The starting design is a 69-residue helical minibinder that rests its second and third helices against shikimate kinase from Oleidesulfovibrio alaskensis. Every structure and every effect on binding described here comes from computation rather than measurement.

Target sequence: MERIFLIGARASGKTTAGRILAEKLGWRCADTDEMVQRRAGCSIADMVARDGWPVFREAEAGALQAACALTRVVVSTGGGMVLRADNRAALREGGIVFYLCAPAAVLASRLVLDPVVSQRPSLTGGNPAAEIAAVLAERDTLYRETAHHVVDACQPAAAVAGQMLRLLAAAG

Starting binder sequence: MFERLVRRFERRVRRGYESLSDLVERVALALVEEMGEEGKELAKEFSELAERDPEAFVKAFKEFAKKRQ

A model of the two together, with the target as the first chain:
């Protein structure tokens, strides 16, 4: 009703599908990674290199809490948002949660074809497909446990947004 | 701190370079970061006010920032 959260791995299209969904609803659009970066005055990569992952995870949780204070908003979240139990609780209590789900191979192909999507392409210096597969192995259960709905992110962003709209109408 | 957000309103939002919604996000995050749960509650009040009456939101936030100086 008041908030919609999008969760899922890198390259699942959360930001693009979220903007389309927000436009169709006449709602605002927010991105927790952008909120963190704007507040910090630097990229997440710089923050992690300088201050470590725990500092970023605290900032990420803070951005989620701030997003939960907003109304009529579609919120795209970072891929690691679901790692903390209190974040998972906040997501489920704060709005309707969609998991934008796609196989690792599909996500990996999107990163190779669209360098803009891969803002942090070589943190590990390794194979993007292997990195995404490892992320999904760790997080897929957490995404599914947190989501009210799982949507097919293999579709174009407009179709993903349309599926979310149909699910919202059916629940209403 | 909050004074920087008031200056951002004057320099960017009022002149049309950024939306009021962007400012509200920044205010909400600053409140949560600086004041925790009390900040979250206040951020909800500001967000609702901004949606209902943008001019009242700006006035209320400026007054709040002045008191927190």
């Amino acid at each position: 009703m008041e908030r919609i959260f999008l969760i899922g791995a890198r390259a699942s299209g959360k930001t693009t599908a979220g903007r389309i969904l927000a436009e169709k609803l006449g709602w605002r659009c927010a991105d927790t990674d952008e909120m963190v970066q704007r507040r910090a005055g630097c990229s997440i990569a710089d923050m992690v290199a300088r201050d470590g992952w725990p500092v970023f995870r605290e900032a990420e949780a803070g951005a989620l809490q701030a997003a939960c204070a907003l109304t009529r908003v579609v919120v795209s979240t970072g891929g690691g948002m679901v790692l903390r139990a209190d974040n998972r609780a906040a997501l489920r209590e704060g709005g309707i949660v969609f998991y934008l789900c796609a196989p690792a191979a599909v996500l990996a192909s999107r990163l190779v074809l669209d360098p803009v999507v891969s803002q942090r392409p070589s943190l590990t210096g390794g194979n993007p497909a292997a990195e995404i597969a490892a992320v999904l192995a760790e997080r897929d259960t957490l995404y599914r446990e947190t989501a009210h709905h799982v949507v097919d992110a293999c579709q174009p962003a407009a179709a993903v947004a349309g599926q979310m709209l149909r699910l919202l109408a059916a629940a209403g | 701190m909050f004074e920087r957000l008031v200056r951002r309103f004057e320099r960017r939002v009022r002149r049309g370079y950024e939306s009021l919604s962007d400012l509200v996000e920044r205010v909400a995050l600053a409140l949560v970061e600086e004041m925790g749960e009390e900040g979250k509650e206040l951020a909800k009040e500001f967000s609702e006010l901004a949606e209902r009456d943008p001019e009242a939101f700006v006035k209320a936030f400026k007054e709040f920032a002045k008191k927190r100086q």

On binder helix 2, Ala28, Leu29 and Val32 cover a patch formed by target Met35, Arg39, Gln65 and Ala66. Binder Glu33 and Glu34 form salt bridges with target Arg39. Binder Glu25 pairs with target Arg38, which also lies close to the like charge of binder Arg26. From helix 3, Lys40 hydrogen-bonds to target Gln65, Lys44 and Ser47 meet target Ala69 and Leu70 respectively, and Glu51 makes polar contacts with target Thr71 and Arg72. All changes below are to the binder.

## Step 1: position 29

The change p.Leu29Met is predicted to be tolerated, ranking about level with the start. Methionine keeps leucine's contacts with target Met35, Arg39 and Ala66 and also reaches Ala63, to no evident benefit. The starting design remains the current lead.

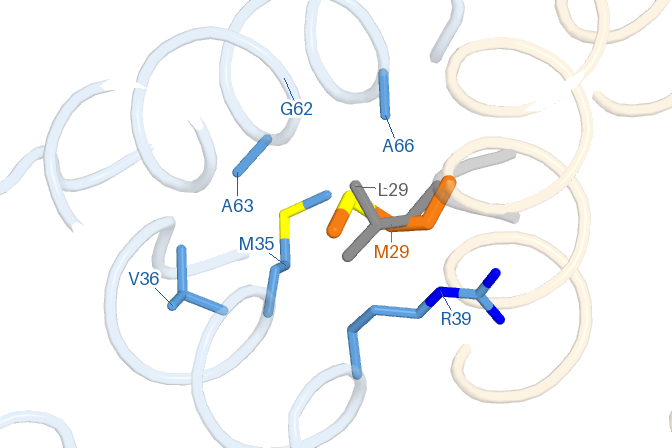
The p.Leu29Met site, with the old side chain in gray, the new one in orange and target residues, including Met35, Arg39, Ala63 and Ala66, in blue. Only one of the repeated predictions is pictured each time, with dashes for its possible hydrogen bonds; the text follows the consensus of the predictions, so the two can differ.

## Step 2: position 25

With p.Glu25Ile, the binder is predicted to bind more tightly. Glutamate's salt bridge to target Arg38 gives way to nonpolar contact with target Ala30 and Met35. Covering this hydrophobic surface appears to be worth more than the charge pair. The variant becomes the current lead.

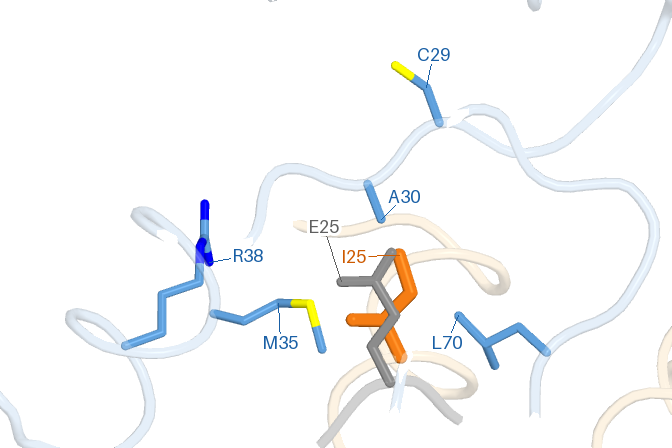
The change p.Glu25Ile beside target Ala30, Met35 and Arg38.

## Step 3: position 26

Computed binding goes up with p.Arg26Asp. Both side chains lie against target Arg38, but aspartate replaces a pairing of positive charges with a salt bridge. Relief of that repulsion plausibly explains the gain, although binder Arg8 now sits near the same target arginine. Asp26 joins Ile25 in the current lead.

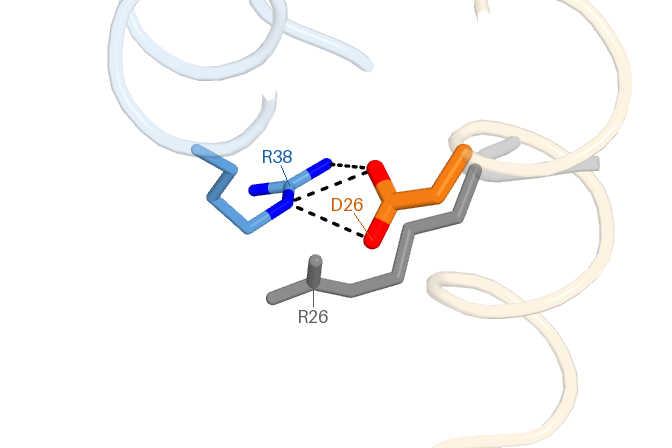
The change p.Arg26Asp next to target Arg38.

## Step 4: position 25

The p.Ile25Met variant ranks lower than the current lead. Methionine retains contact with target Ala30 and Met35 and extends to Arg28, Leu70 and Val73, while binder Asp22 gains a salt bridge to target Arg38. These added contacts do not explain the loss, though ordering a more flexible side chain may carry a cost. Ile25 stays.

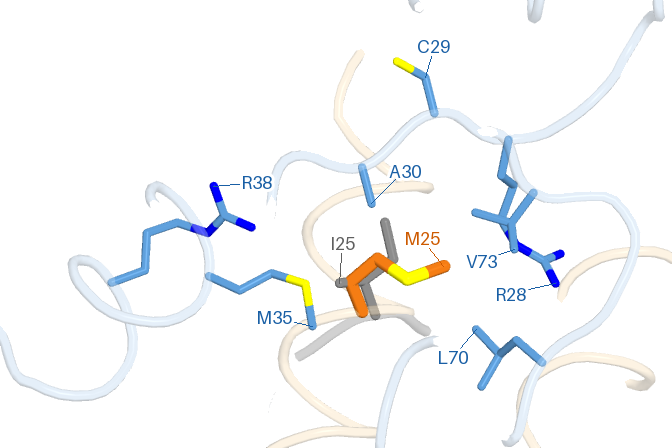
The change p.Ile25Met among target Arg28, Ala30, Met35, Leu70 and Val73.

## Step 5: positions 28 and 29

The modelled interface deteriorates sharply with p.Ala28Gly/p.Leu29Val. Alanine rests against target Leu70, whereas glycine only grazes it and target Ala66. The shorter valine keeps most of leucine's partners but loses target Ala63. Thinner central packing and the lower helix propensity of both new residues could each contribute. Neither change is kept.

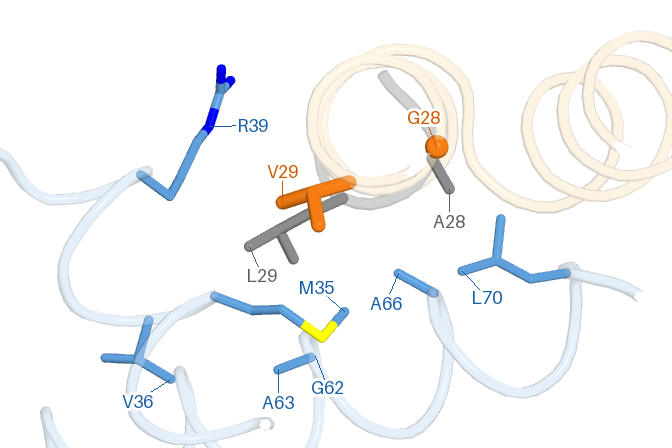
The pair p.Ala28Gly/p.Leu29Val facing target Met35, Arg39, Ala63, Ala66 and Leu70.

## Step 6: positions 21, 24 and 51

The p.Ser21Asn/p.Val24Leu/p.Glu51Ala variant is predicted to bind more weakly. Asn21 adds a hydrogen bond to the backbone of target Cys29, and Leu24 adds contact with target Leu70. In the current lead, however, Glu51 forms a salt bridge with target Arg28, hydrogen-bonds to Thr71 and leans on Arg72, and alanine gives up these interactions. That loss may outweigh the additions, but the changes are not tested separately. All are discarded.

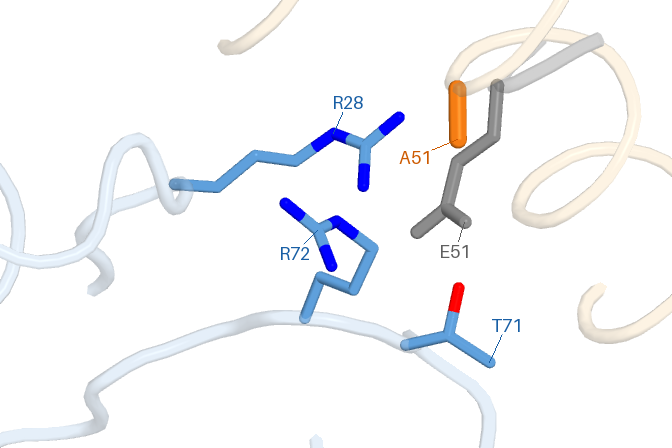
The p.Glu51Ala site with target Arg28, Thr71 and Arg72.

## Step 7: positions 30 and 32

The pair p.Ala30Val/p.Val32Leu is predicted to be severely damaging. The variant cannot be placed reliably on the target, so its contacts are unknown. In the current lead, Ala30 only brushes target Arg39, while Val32 sits against target Gln65 and Ala66. Larger side chains may disturb this fit or the binder's own fold, and neither is adopted.

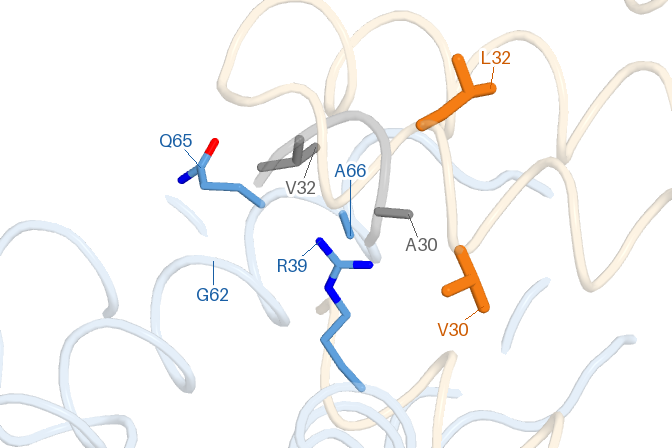
The p.Ala30Val/p.Val32Leu variant laid onto the earlier pose, near target Arg39, Gln65 and Ala66.

## Step 8: positions 24 and 25

Computed binding goes down steeply with p.Val24Asp/p.Ile25Gln. Asp24 turns valine's packing against target Arg28 into a salt bridge. Gln25 still meets target Ala30 and Met35, reaches Leu70, and hydrogen-bonds to Arg38 and the Cys29 backbone. The new bonds probably fail to repay the cost of stripping water from polar groups at a largely nonpolar site. The current lead stands.

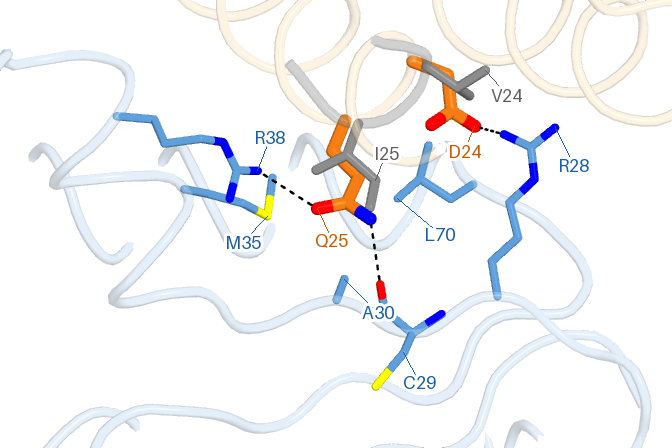
The pair p.Val24Asp/p.Ile25Gln with target Arg28, Cys29, Ala30, Met35 and Arg38.

## Step 9: position 44

The change p.Lys44Arg leaves computed binding about the same. Lysine makes only glancing contact with target Ala69 in the current lead, as does arginine in the variant, consistent with a conservative swap at the rim. It is not carried forward from this step.

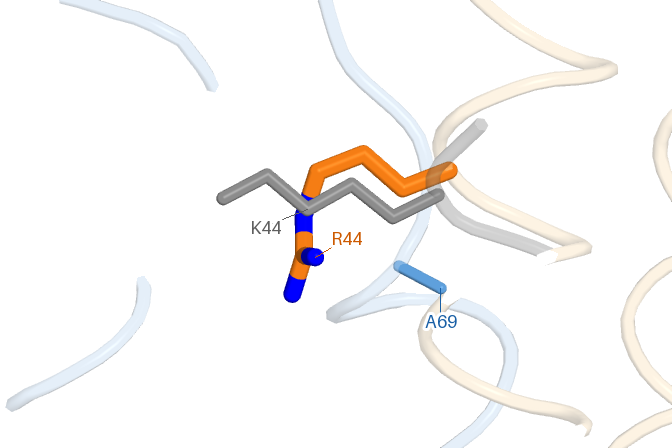
The change p.Lys44Arg near target Ala69.

## Step 10: position 24

On its own, p.Val24Asp ranks far lower. The binder adopts a different pose, in which aspartate has no stable target partner to replace valine's contact with target Arg28. This change alone thus suffices for a large predicted loss, suggesting that the site favors nonpolar packing despite the nearby positive charge. Val24 is retained.

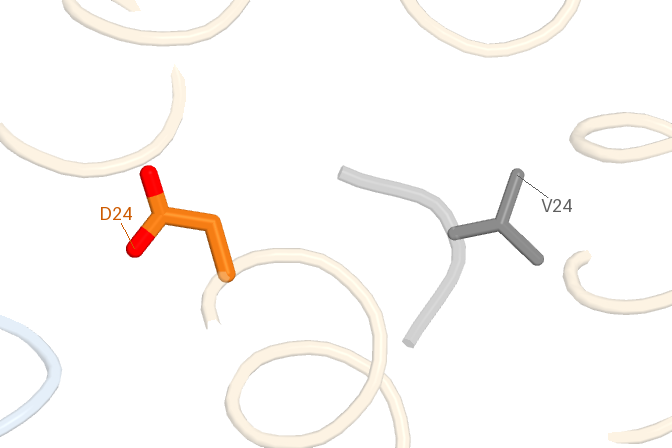
The p.Val24Asp site, with the old binder laid onto the new pose and no target residue close enough to draw.

## Step 11: positions 18, 24 and 25

With p.Glu18Arg/p.Val24Asp/p.Ile25Gln, the binder is predicted to bind more weakly than the current lead. Asp24 and Gln25 make the same contacts as in step 8, presumably with the same cost of burial. The drop is smaller with Arg18 present, but contacts do not explain why, since neither residue at this loop position steadily engages the target. The set is dropped.

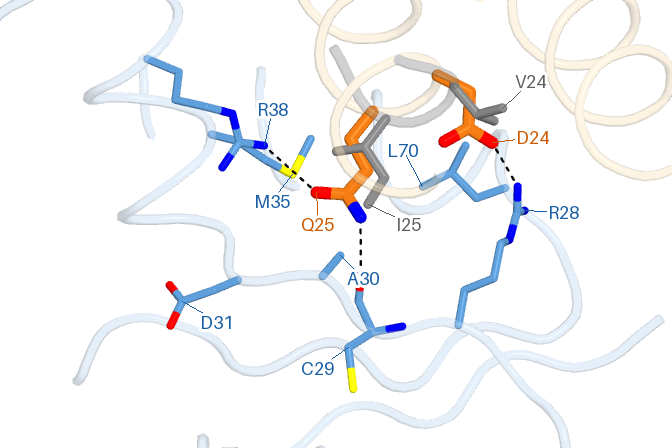
The changes p.Val24Asp/p.Ile25Gln in the triple variant, beside target Arg28, Cys29, Ala30, Met35 and Arg38.

## Step 12: position 51

The change p.Glu51Asp is predicted to be tolerated, with little effect on rank. The shorter acid loses contact with target Arg72 but preserves the salt bridge to Arg28 and the hydrogen bond to Thr71, which seem to be the more useful interactions. The current lead is unchanged.

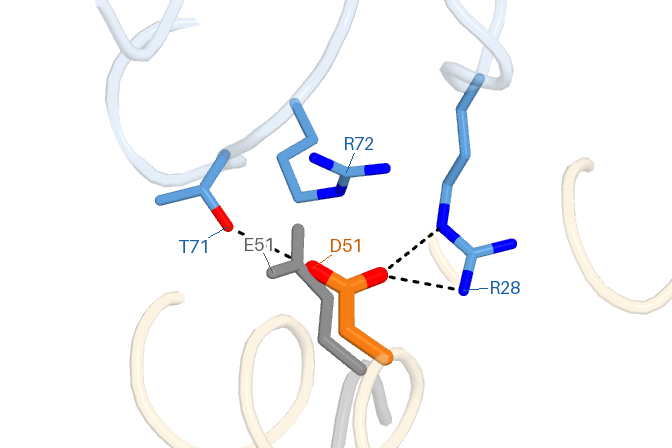
The change p.Glu51Asp facing target Arg28, Thr71 and Arg72.

## Step 13: positions 32 and 51

The p.Val32Leu/p.Glu51Gln variant ranks far lower and is set aside. No dependable binding arrangement emerges, so new contacts cannot be assigned. Glutamine lacks the charge that pairs with target Arg28, and leucine adds bulk where valine meets target Gln65 and Ala66. The similar result in step 7 casts suspicion on Leu32, although it is never tested alone.

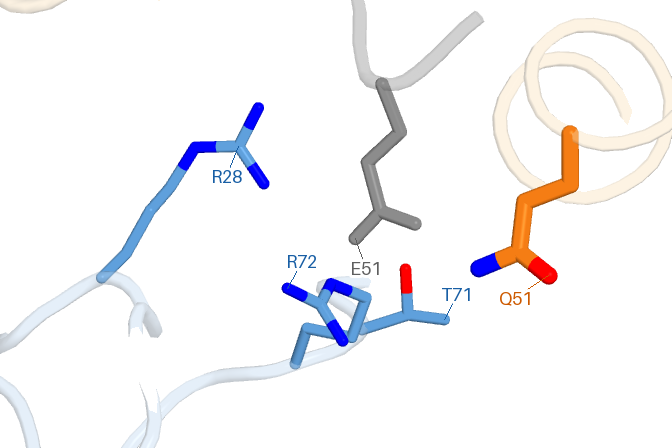
The p.Glu51Gln site, with the variant laid onto the earlier pose beside target Arg28, Thr71 and Arg72.

## Step 14: positions 26 and 47

Computed binding holds roughly steady with p.Asp26Pro/p.Ser47Ala. Proline gives up the salt bridge to target Arg38, while alanine stays against target Leu70 but loses a hydrogen bond to the Thr71 backbone. New salt bridges from binder Glu18 to target Arg38 and from binder Asp22 to target Arg28 may compensate. The gain in step 3 may also owe more to removing arginine than to adding aspartate. Neither change is kept.

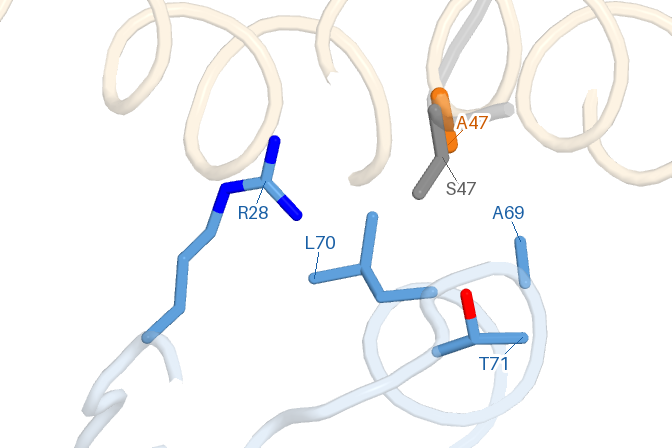
The p.Ser47Ala site with target Arg28, Ala69, Leu70 and Thr71.

## Step 15: positions 27, 44 and 51

The combination p.Val27Ala/p.Lys44Arg/p.Glu51Asp is predicted to be advantageous. Position 27 has no lasting target contact before or after, Arg44 only skims target Ala69, and Asp51 keeps glutamate's partners. Elsewhere, binder Ser21 and Ser47 gain hydrogen bonds to target Arg28 and Thr71 respectively. Because Arg44 and Asp51 are each neutral alone, the gain may reflect an indirect effect of helix-favoring Ala27 or of the combination. All three enter the current lead.

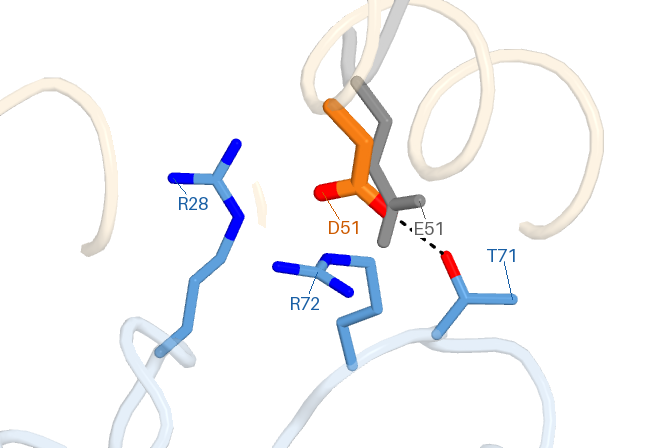
The change p.Glu51Asp in the triple variant, near target Arg28, Thr71 and Arg72.

## Step 16: positions 17 and 20

The modelled interface improves with p.Tyr17Glu/p.Leu20Pro. Neither new residue steadily touches the target, and Leu20's faint contact with target Arg28 disappears. Around target Arg38, binder Glu18 gains a salt bridge and binder Arg8 a hydrogen bond to the backbone, although binder Arg12 brings a like charge close and binder Asp26 packs less closely. Binder Ser21 also loses its hydrogen bond. The benefit is probably indirect, perhaps through reshaping of the loop leading into helix 2. Both changes are kept.

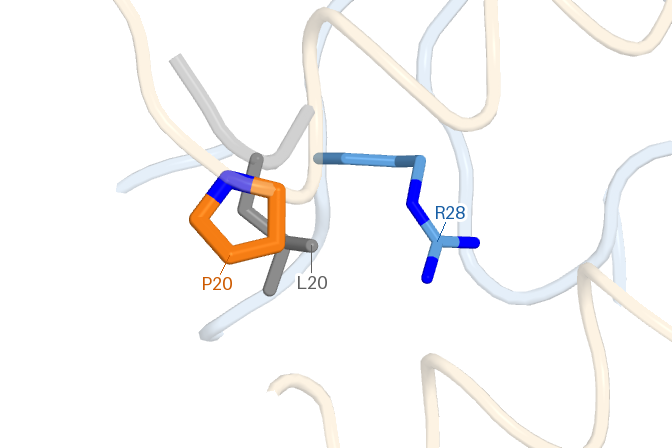
The p.Leu20Pro site beside target Arg28.

## Final design and target preferences

The design from step 16 is the best overall and ranks far higher than the start, with a confidently predicted interface. It carries p.Tyr17Glu/p.Leu20Pro/p.Glu25Ile/p.Arg26Asp/p.Val27Ala/p.Lys44Arg/p.Glu51Asp.

Final binder sequence: MFERLVRRFERRVRRGEESPSDLVIDAALALVEEMGEEGKELAREFSELADRDPEAFVKAFKEFAKKRQ

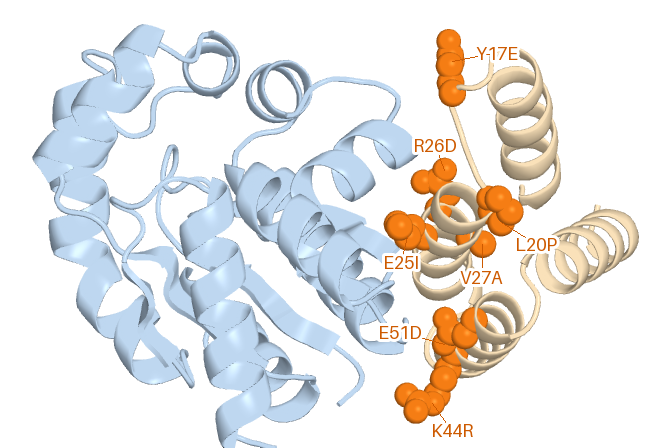
The whole final complex, with the target in pale blue, the binder in pale orange and side chains that differ from the start as orange spheres.

The predictions favor a closely fitted nonpolar face on binder helix 2. Val24 lies against target Arg28, Ile25 covers target Ala30 and Met35, and binder Ala28, Leu29 and Val32 surround target Ala66. Methionine is tolerated at position 29 but ranks below isoleucine at 25.

Around this face, the models favor acids opposite the target's arginines: binder Glu18 and Asp26 for Arg38, binder Glu33 and Glu34 (never varied) for Arg39, and either acid at binder position 51 for Arg28 and neighboring Thr71. Position 44 accepts lysine or arginine, and combinations involving the noncontacting positions 17, 20 and 27 can raise computed binding.

The predictions disfavor arginine at binder position 26, aspartate at 24 and glutamate at 25. On evidence from combined changes only, they also argue against glutamine at 25, smaller residues at 28 and 29, leucine at 32 and loss of the charge at 51. On the nonpolar face, they favor side chains of suitable size and hydrophobicity over those that simply add contacts.